The target was a bacterial ubiquitin-like domain-containing protein, possibly one domain of it. Its site combined an exposed strand edge with the hydrophobic face of a neighbouring helix, flanked by lysines.

Target sequence: MGKVRVTIMDTTGSKSQEASLPDDAPVRRIVAKLVQMMSLPTTGPDGQPMSYKFHHKASGTQLTDEQTLADANVQDGDVLRLQPEITAGRAIG

Starting nanobody: QLQLVESGGGLVQAGGSMRLSCAASRNIATYTVGWHRQAPGKQRELVAKILSGGPDYADSVKGRFTISRDNTKNTVYLQMNSLKVEDTAVYYCAARDPGSEYELWGQGTQVTVSS

Computed backbone of the complex, before any changes:
């Protein structure tokens, strides 16, 4: 048993993508694969690096990079919001 | 970015034929692509898939449905012949990158078969 079917939403909640994801992979690997498959941006509007986090709507929690979806009790039909996060680091100036 | 858009659904009389298309926004020649369907009150079920080893079909549609691929158009087709009322469902396209368990799904297209 190894997959969960979820709706992945963007930060506005207006666009969604249904996907089947492994339930035993760490979130950082899932996000990396989705970035590749969905061609998600990896830099912000100002050119800063960014990554993505999952927010699990049913539980109201943000998932950690090392968690699995099974660890977080994500179930079929659940919504995971992709929340872009600008990587820390600021040029002096 | 990979997006899948199903089209071709609609109303058809029993015994009729219909062709569904799953258009991808980028090259899917190496992907396993499947058609699934979900009738009201039922679970989503695999109908047909196409992979490098050729097509595979659910028993309920063998001999009536044919899956095919046109890589020049990034499109996978489902030809449905001898349609029955029980074929009524929303039909979904799904694409799986080879060697992974990740699938992306289209939004679905309604097929309604009237007697």
């Amino acid at each position: 048993m190894g997959k969960v079917r979820v709706t992945i939403m963007d930060t506005t909640g207006s666009k969604s993508q249904e996907a089947s994801l492994p339930d035993d992979a760490p979130v950082r690997r899932i996000v990396a694969k989705l970035v590749q498959m969905m061609s998600l941006p990896t830099t912000g509007p100002d050119g800063q690096p960014m990554s993505y986090k999952f927010h699990h709507k049913a539980s109201g929690t943000q998932l950690t990079d090392e968690q699995t979806l099974a660890d977080a009790n994500v179930q079929d039909g659940d919504v995971l919001r992709l929340q872009p996060e600008i990587t820390a680091g600021r040029a002096i100036g | 970015q990979l997006q899948l858009v199903e089209s071709g659904g609609g109303l058809v009389q029993a015994g009729g034929s219909m062709r569904l298309s799953c258009a991808a926004s980028r090259n899917i020649a190496t992907y396993t692509v499947g058609w699934h369907r979900q009738a009201p009150g039922k679970q989503r079920e695999l109908v047909a898939k196409i992979l490098s080893g050729g097509p595979d079909y659910a028993d309920s549609v063998k001999g009536r449905f044919t899956i095919s691929r046109d890589n020049t158009k990034n499109t996978v087709y489902l030809q449905m012949n001898s349609l029955k009322v029980e074929d009524t469902a929303v039909y979904y396209c799904a694409a799986r990158d080879p060697g992974s368990e990740y699938e992306l799904w289209g939004q679905g297209t309604q097929v309604t078969v009237s007697s």

Numbering is sequential along each chain and follows no antibody scheme. The structures were predictions, and every binding outcome was calculated from them, not measured.

At the start, binder E103 and W105 made backbone hydrogen bonds along the target strand, at S20 and E18. In CDR3, Y102 lay against target L21, P22, I30, K33 and M37, while binder D97 formed a salt bridge with K33. Each step was compared with the best design so far, called the reference.

The first step changed R to M at position 26 and P to A at position 55, and predicted affinity was higher. In CDR1, arginine had grazed target Q36, M37 and S39, whereas methionine brushed only S39. Position 55, in CDR2, made no lasting contact. Binder L104 gained packing against target A19 and binder Q1 lost a hydrogen bond, leaving no clear explanation. Both substitutions were kept.

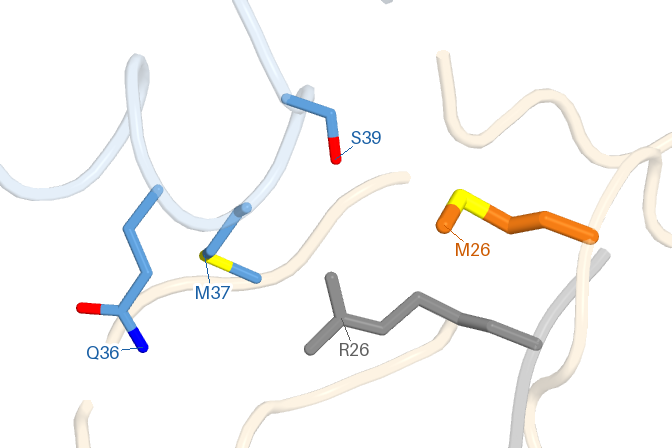
R to M at position 26 near target Q36, M37 and S39, with the old side chain gray, the new one orange and target residues blue. Here and below, any dashes link polar atoms that lie close in one sampled model; the description keeps to bonds found in a majority of the models.

With Y to R at position 31 and D to I at position 97, computed binding fell sharply. The variant could not be placed reliably. Isoleucine cannot keep the salt bridge to target K33, and an added arginine may have been unwelcome near that lysine.

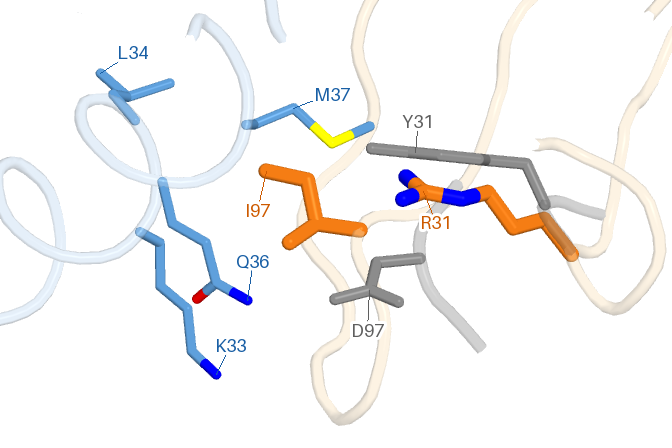
The substitutions at positions 31 and 97, with target K33 and M37.

Changing S to N at position 100 and L to Y at position 104 scored far below the reference. No dependable complex emerged. Serine had only skimmed target K33, but leucine had rested on target Q17, A19 and M37, where a larger, more polar ring may have fitted poorly.

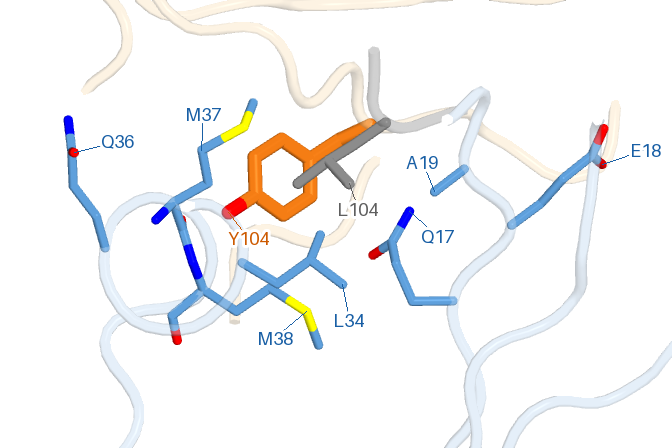
L to Y at position 104, overlaid on the earlier pose beside target Q17, A19 and M37.

Next came R to L at position 96 and S to D at position 100, and the modelled interaction became much stronger. Arginine had held no steady contact, and leucine lightly touched target K3. Binder D100 made a backbone hydrogen bond to K3, and binder Y31 settled against target M37. A more negative CDR3 plausibly suited the nearby lysines, though neither substitution was tested alone. This became the reference.

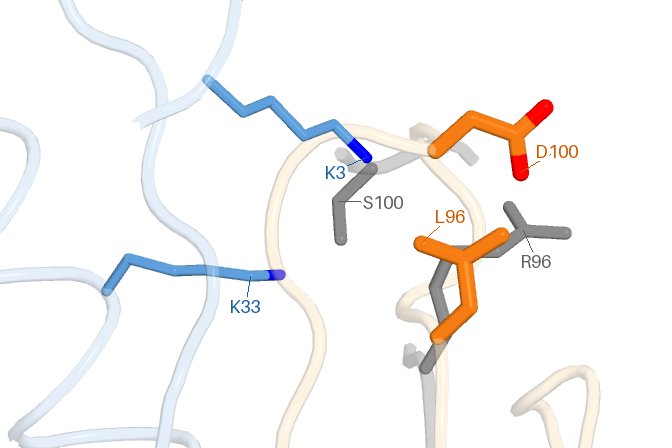
The substitutions at positions 96 and 100, with target K3 and K33.

Pairing Y to L at position 102 with L to Y at position 104 was predicted to be strongly deleterious. Binder L102 reached target L34 but gave up I30 and M37, while binder Y104 lost target Q17. Poorer coverage of the helix and strand may have outweighed small gains elsewhere.

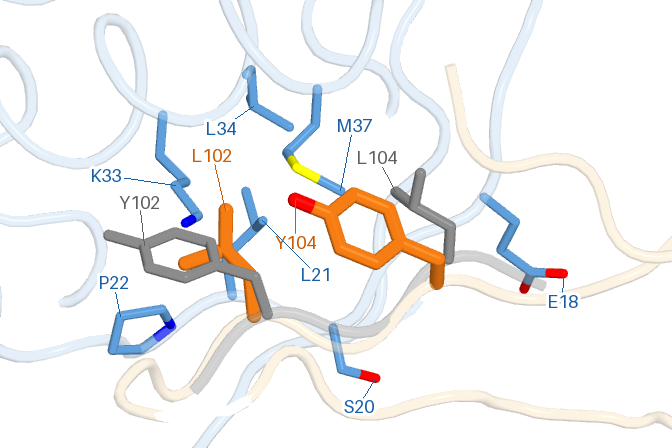
The substitutions at positions 102 and 104, with target L21, L34 and M37.

Predicted affinity was lower after M to R at position 26, Y to I at position 31 and D to S at position 100. Arginine hydrogen-bonded to target M37 and S39, and serine kept the backbone bond to target K3. However, both CDR1 positions stopped packing against M37, and binder D97 lost its salt bridge, which together probably cost more than the new bonds returned.

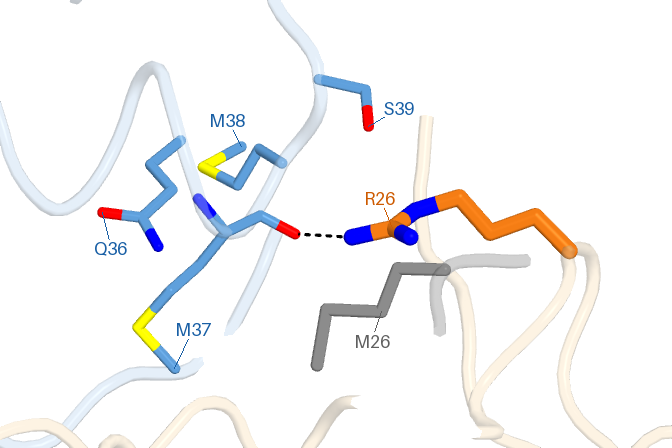
M to R at position 26, with target M37 and S39.

The step combining L to W at position 96 and E to S at position 101 weakened the modelled interaction. Both new residues made only glancing contacts. Binder D100 and E103 gained salt bridges, but binder D97 and Y102 lost packing on target K33 and M37 respectively, suggesting a looser fit against the helix.

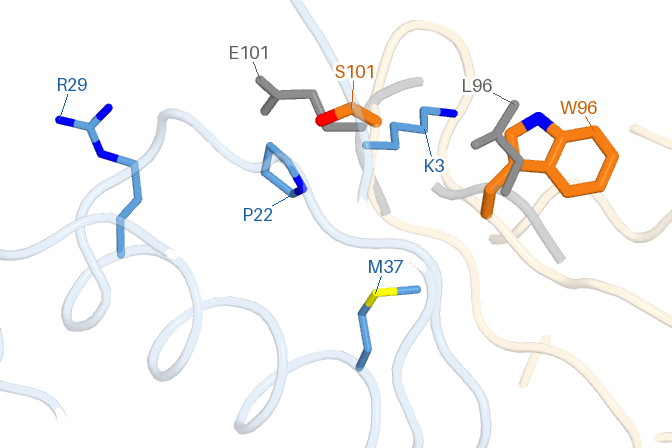
The substitutions at positions 96 and 101, with target K3, P22 and M37.

A variant with E to Y at position 101, Y to I at position 102 and L to Y at position 104 scored below the reference. Binder Y101 gained packing on target P22 and a hydrogen bond to R29. Isoleucine met target L21, K33 and L34 but missed I30 and M37. Binder Y31 also left M37 and the D97 salt bridge broke, possibly accounting for the decline.

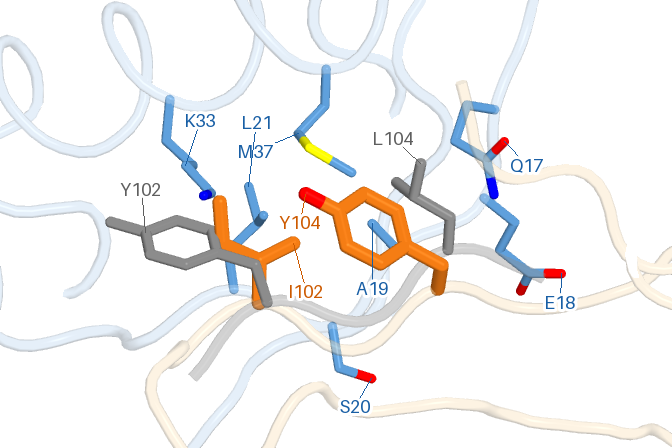
The substitutions at positions 102 and 104, with target Q17, L21, K33 and M37.

After Y to A at position 31, E to P at position 101 and L to Y at position 104, computed binding went down steeply. There was no trustworthy pose to interpret. Two side chains that had packed on target M37 were replaced, and proline may have distorted CDR3.

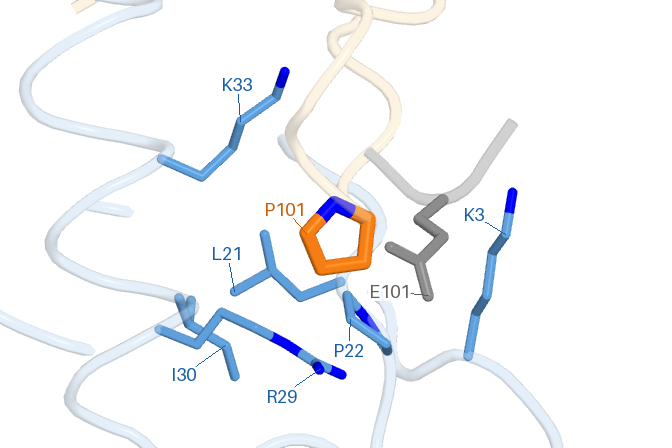
E to P at position 101, overlaid on the earlier pose near target K3 and P22.

Substituting Y to F at position 31, Y to W at position 102 and E to W at position 103 gave far lower predicted affinity. The binder's placement became uncertain. Adjacent tryptophans may have crowded the segment that had covered target L21 and I30 and paired with S20.

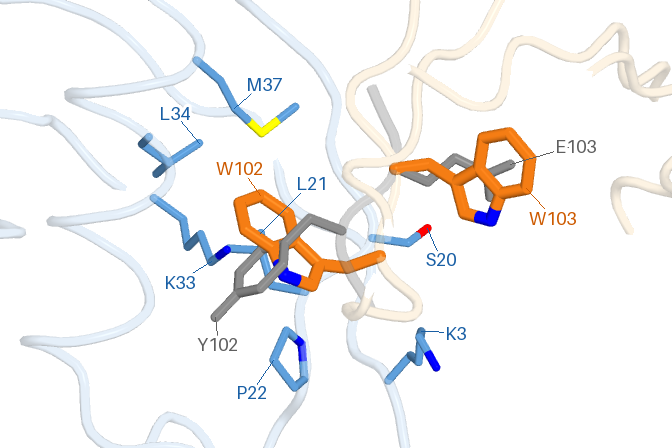
The tryptophan substitutions at positions 102 and 103, with target S20, L21 and K33.

Together, M to Y at position 26 and E to Q at position 101 made the modelled interaction much weaker. Methionine had packed against target M37, whereas tyrosine merely grazed M38. Glutamine found target M1 but removed a negative charge near K3. Either loss could have mattered.

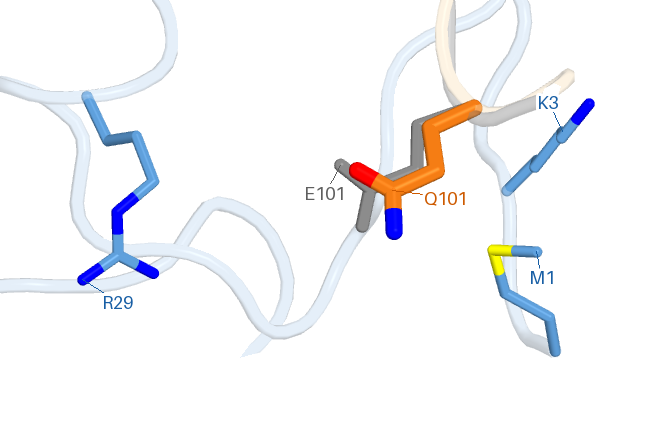
E to Q at position 101, with target M1, K3 and R29.

With L to S at position 51, D to S at position 100 and Y to I at position 102, computed binding went up. Isoleucine traded target P22 for L34 and this time retained I30 and M37, along with L21 and K33, so its branched side chain appeared to suit this hydrophobic patch. Binder S100 packed on K33, and binder E101 took over the backbone bond to target K3. Position 51 had no steady contact. No single substitution could be credited, and all three entered the reference.

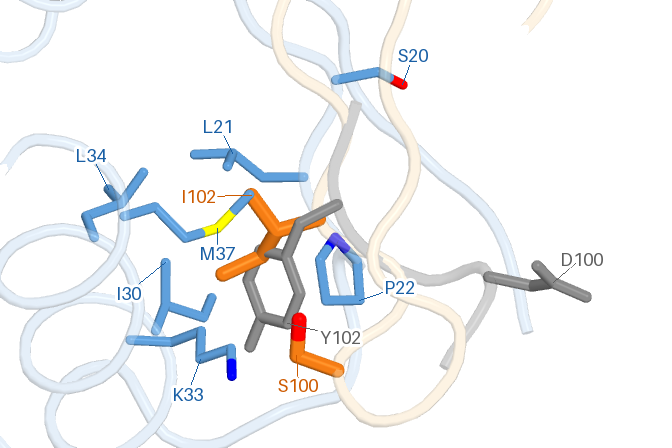
The substitutions at positions 100 and 102, with target L21, I30, K33, L34 and M37.

Changing I to V at position 102 and E to L at position 103 was predicted to be highly deleterious. No reliable arrangement was found. The shorter valine may have underfilled the patch, while leucine removed an acid that had paired with target K3 in some earlier models.

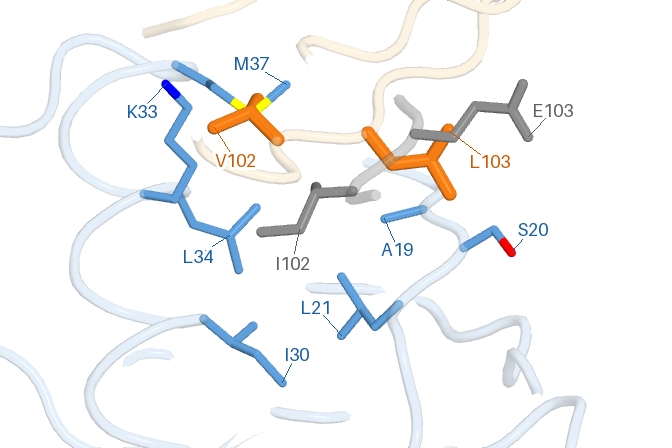
The substitutions at positions 102 and 103, overlaid on the earlier pose near target S20, I30 and L34.

The combination of I to F at position 102 and E to K at position 103 scored far below the reference. Phenylalanine kept all of isoleucine's partners and added target P22, and the backbone bond to target S20 survived. The contacts did not explain the drop, although reversing a charge near target K3 might.

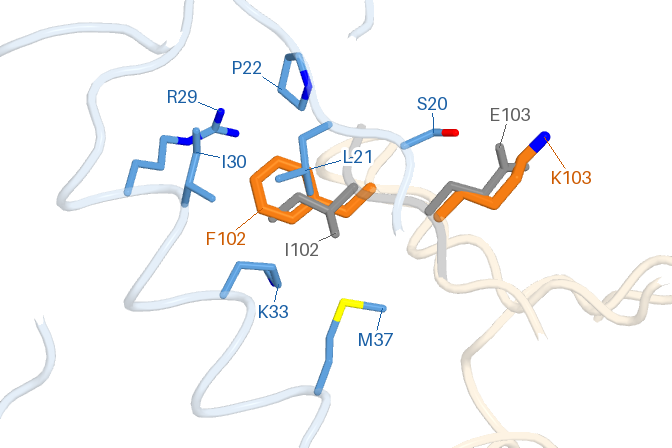
The substitutions at positions 102 and 103, with target S20, P22 and I30.

Predicted affinity was much lower with D to Q at position 97, I to F at position 102 and E to T at position 103. Phenylalanine again covered the patch and threonine preserved the backbone bond. Glutamine, however, lost the salt bridge to target K33, and binder Y31 and S100 stopped packing on the helix. Removing two acids probably suited this lysine-flanked site poorly.

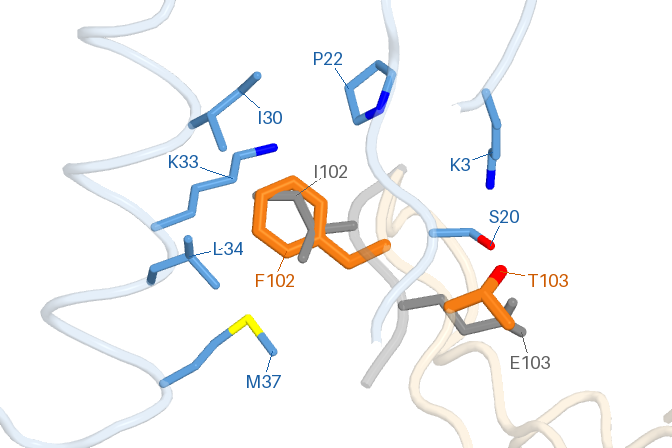
The substitutions at positions 102 and 103, with target K3, S20 and K33.

Following L to V at position 96 and I to M at position 102, computed binding dropped heavily. Valine lost a faint contact with target K3, while methionine reached the same target residues as isoleucine, plus P22. These contacts left so large a loss unexplained.

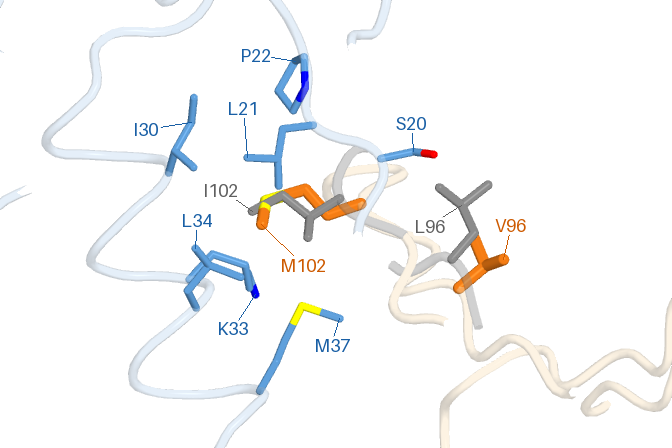
The substitutions at positions 96 and 102, with target L21, P22, I30 and M37.

The best design was therefore that of the twelfth step, with predicted affinity far above the start. It carried M26, S51, A55, L96 and I102, with position 100 back at serine.

Final sequence: QLQLVESGGGLVQAGGSMRLSCAASMNIATYTVGWHRQAPGKQRELVAKISSGGADYADSVKGRFTISRDNTKNTVYLQMNSLKVEDTAVYYCAALDPGSEIELWGQGTQVTVSS

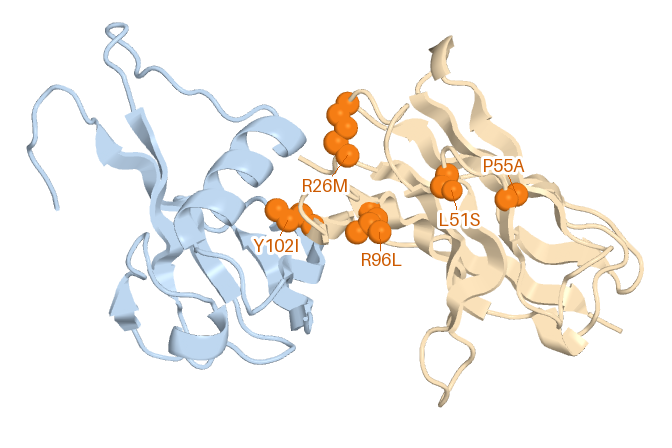
The final complex, with the target pale blue, the binder pale orange and side chains that differ from the start as orange spheres.

The predictions favored a binder that paired its backbone with the target strand through positions 103 and 105, with W105 lying on target E18 and A19. They favored isoleucine at binder position 102 against target L21, I30, K33, L34 and M37, with tyrosine also workable. Around it, binder M26, Y31 and L104 supplied hydrophobic packing on M37. CDR3 did best with an acid at 97 facing target K33, glutamates at 101 and 103, and an uncharged leucine at 96.

Because substitutions always came in groups, these preferences remain inferences. The predictions argued against removing the acids at binder positions 97, 101 or 103, replacing Y31, or placing tyrosine at 104. They also disfavored every variant with leucine, valine, methionine, phenylalanine or tryptophan at 102, even when that side chain touched more of the target.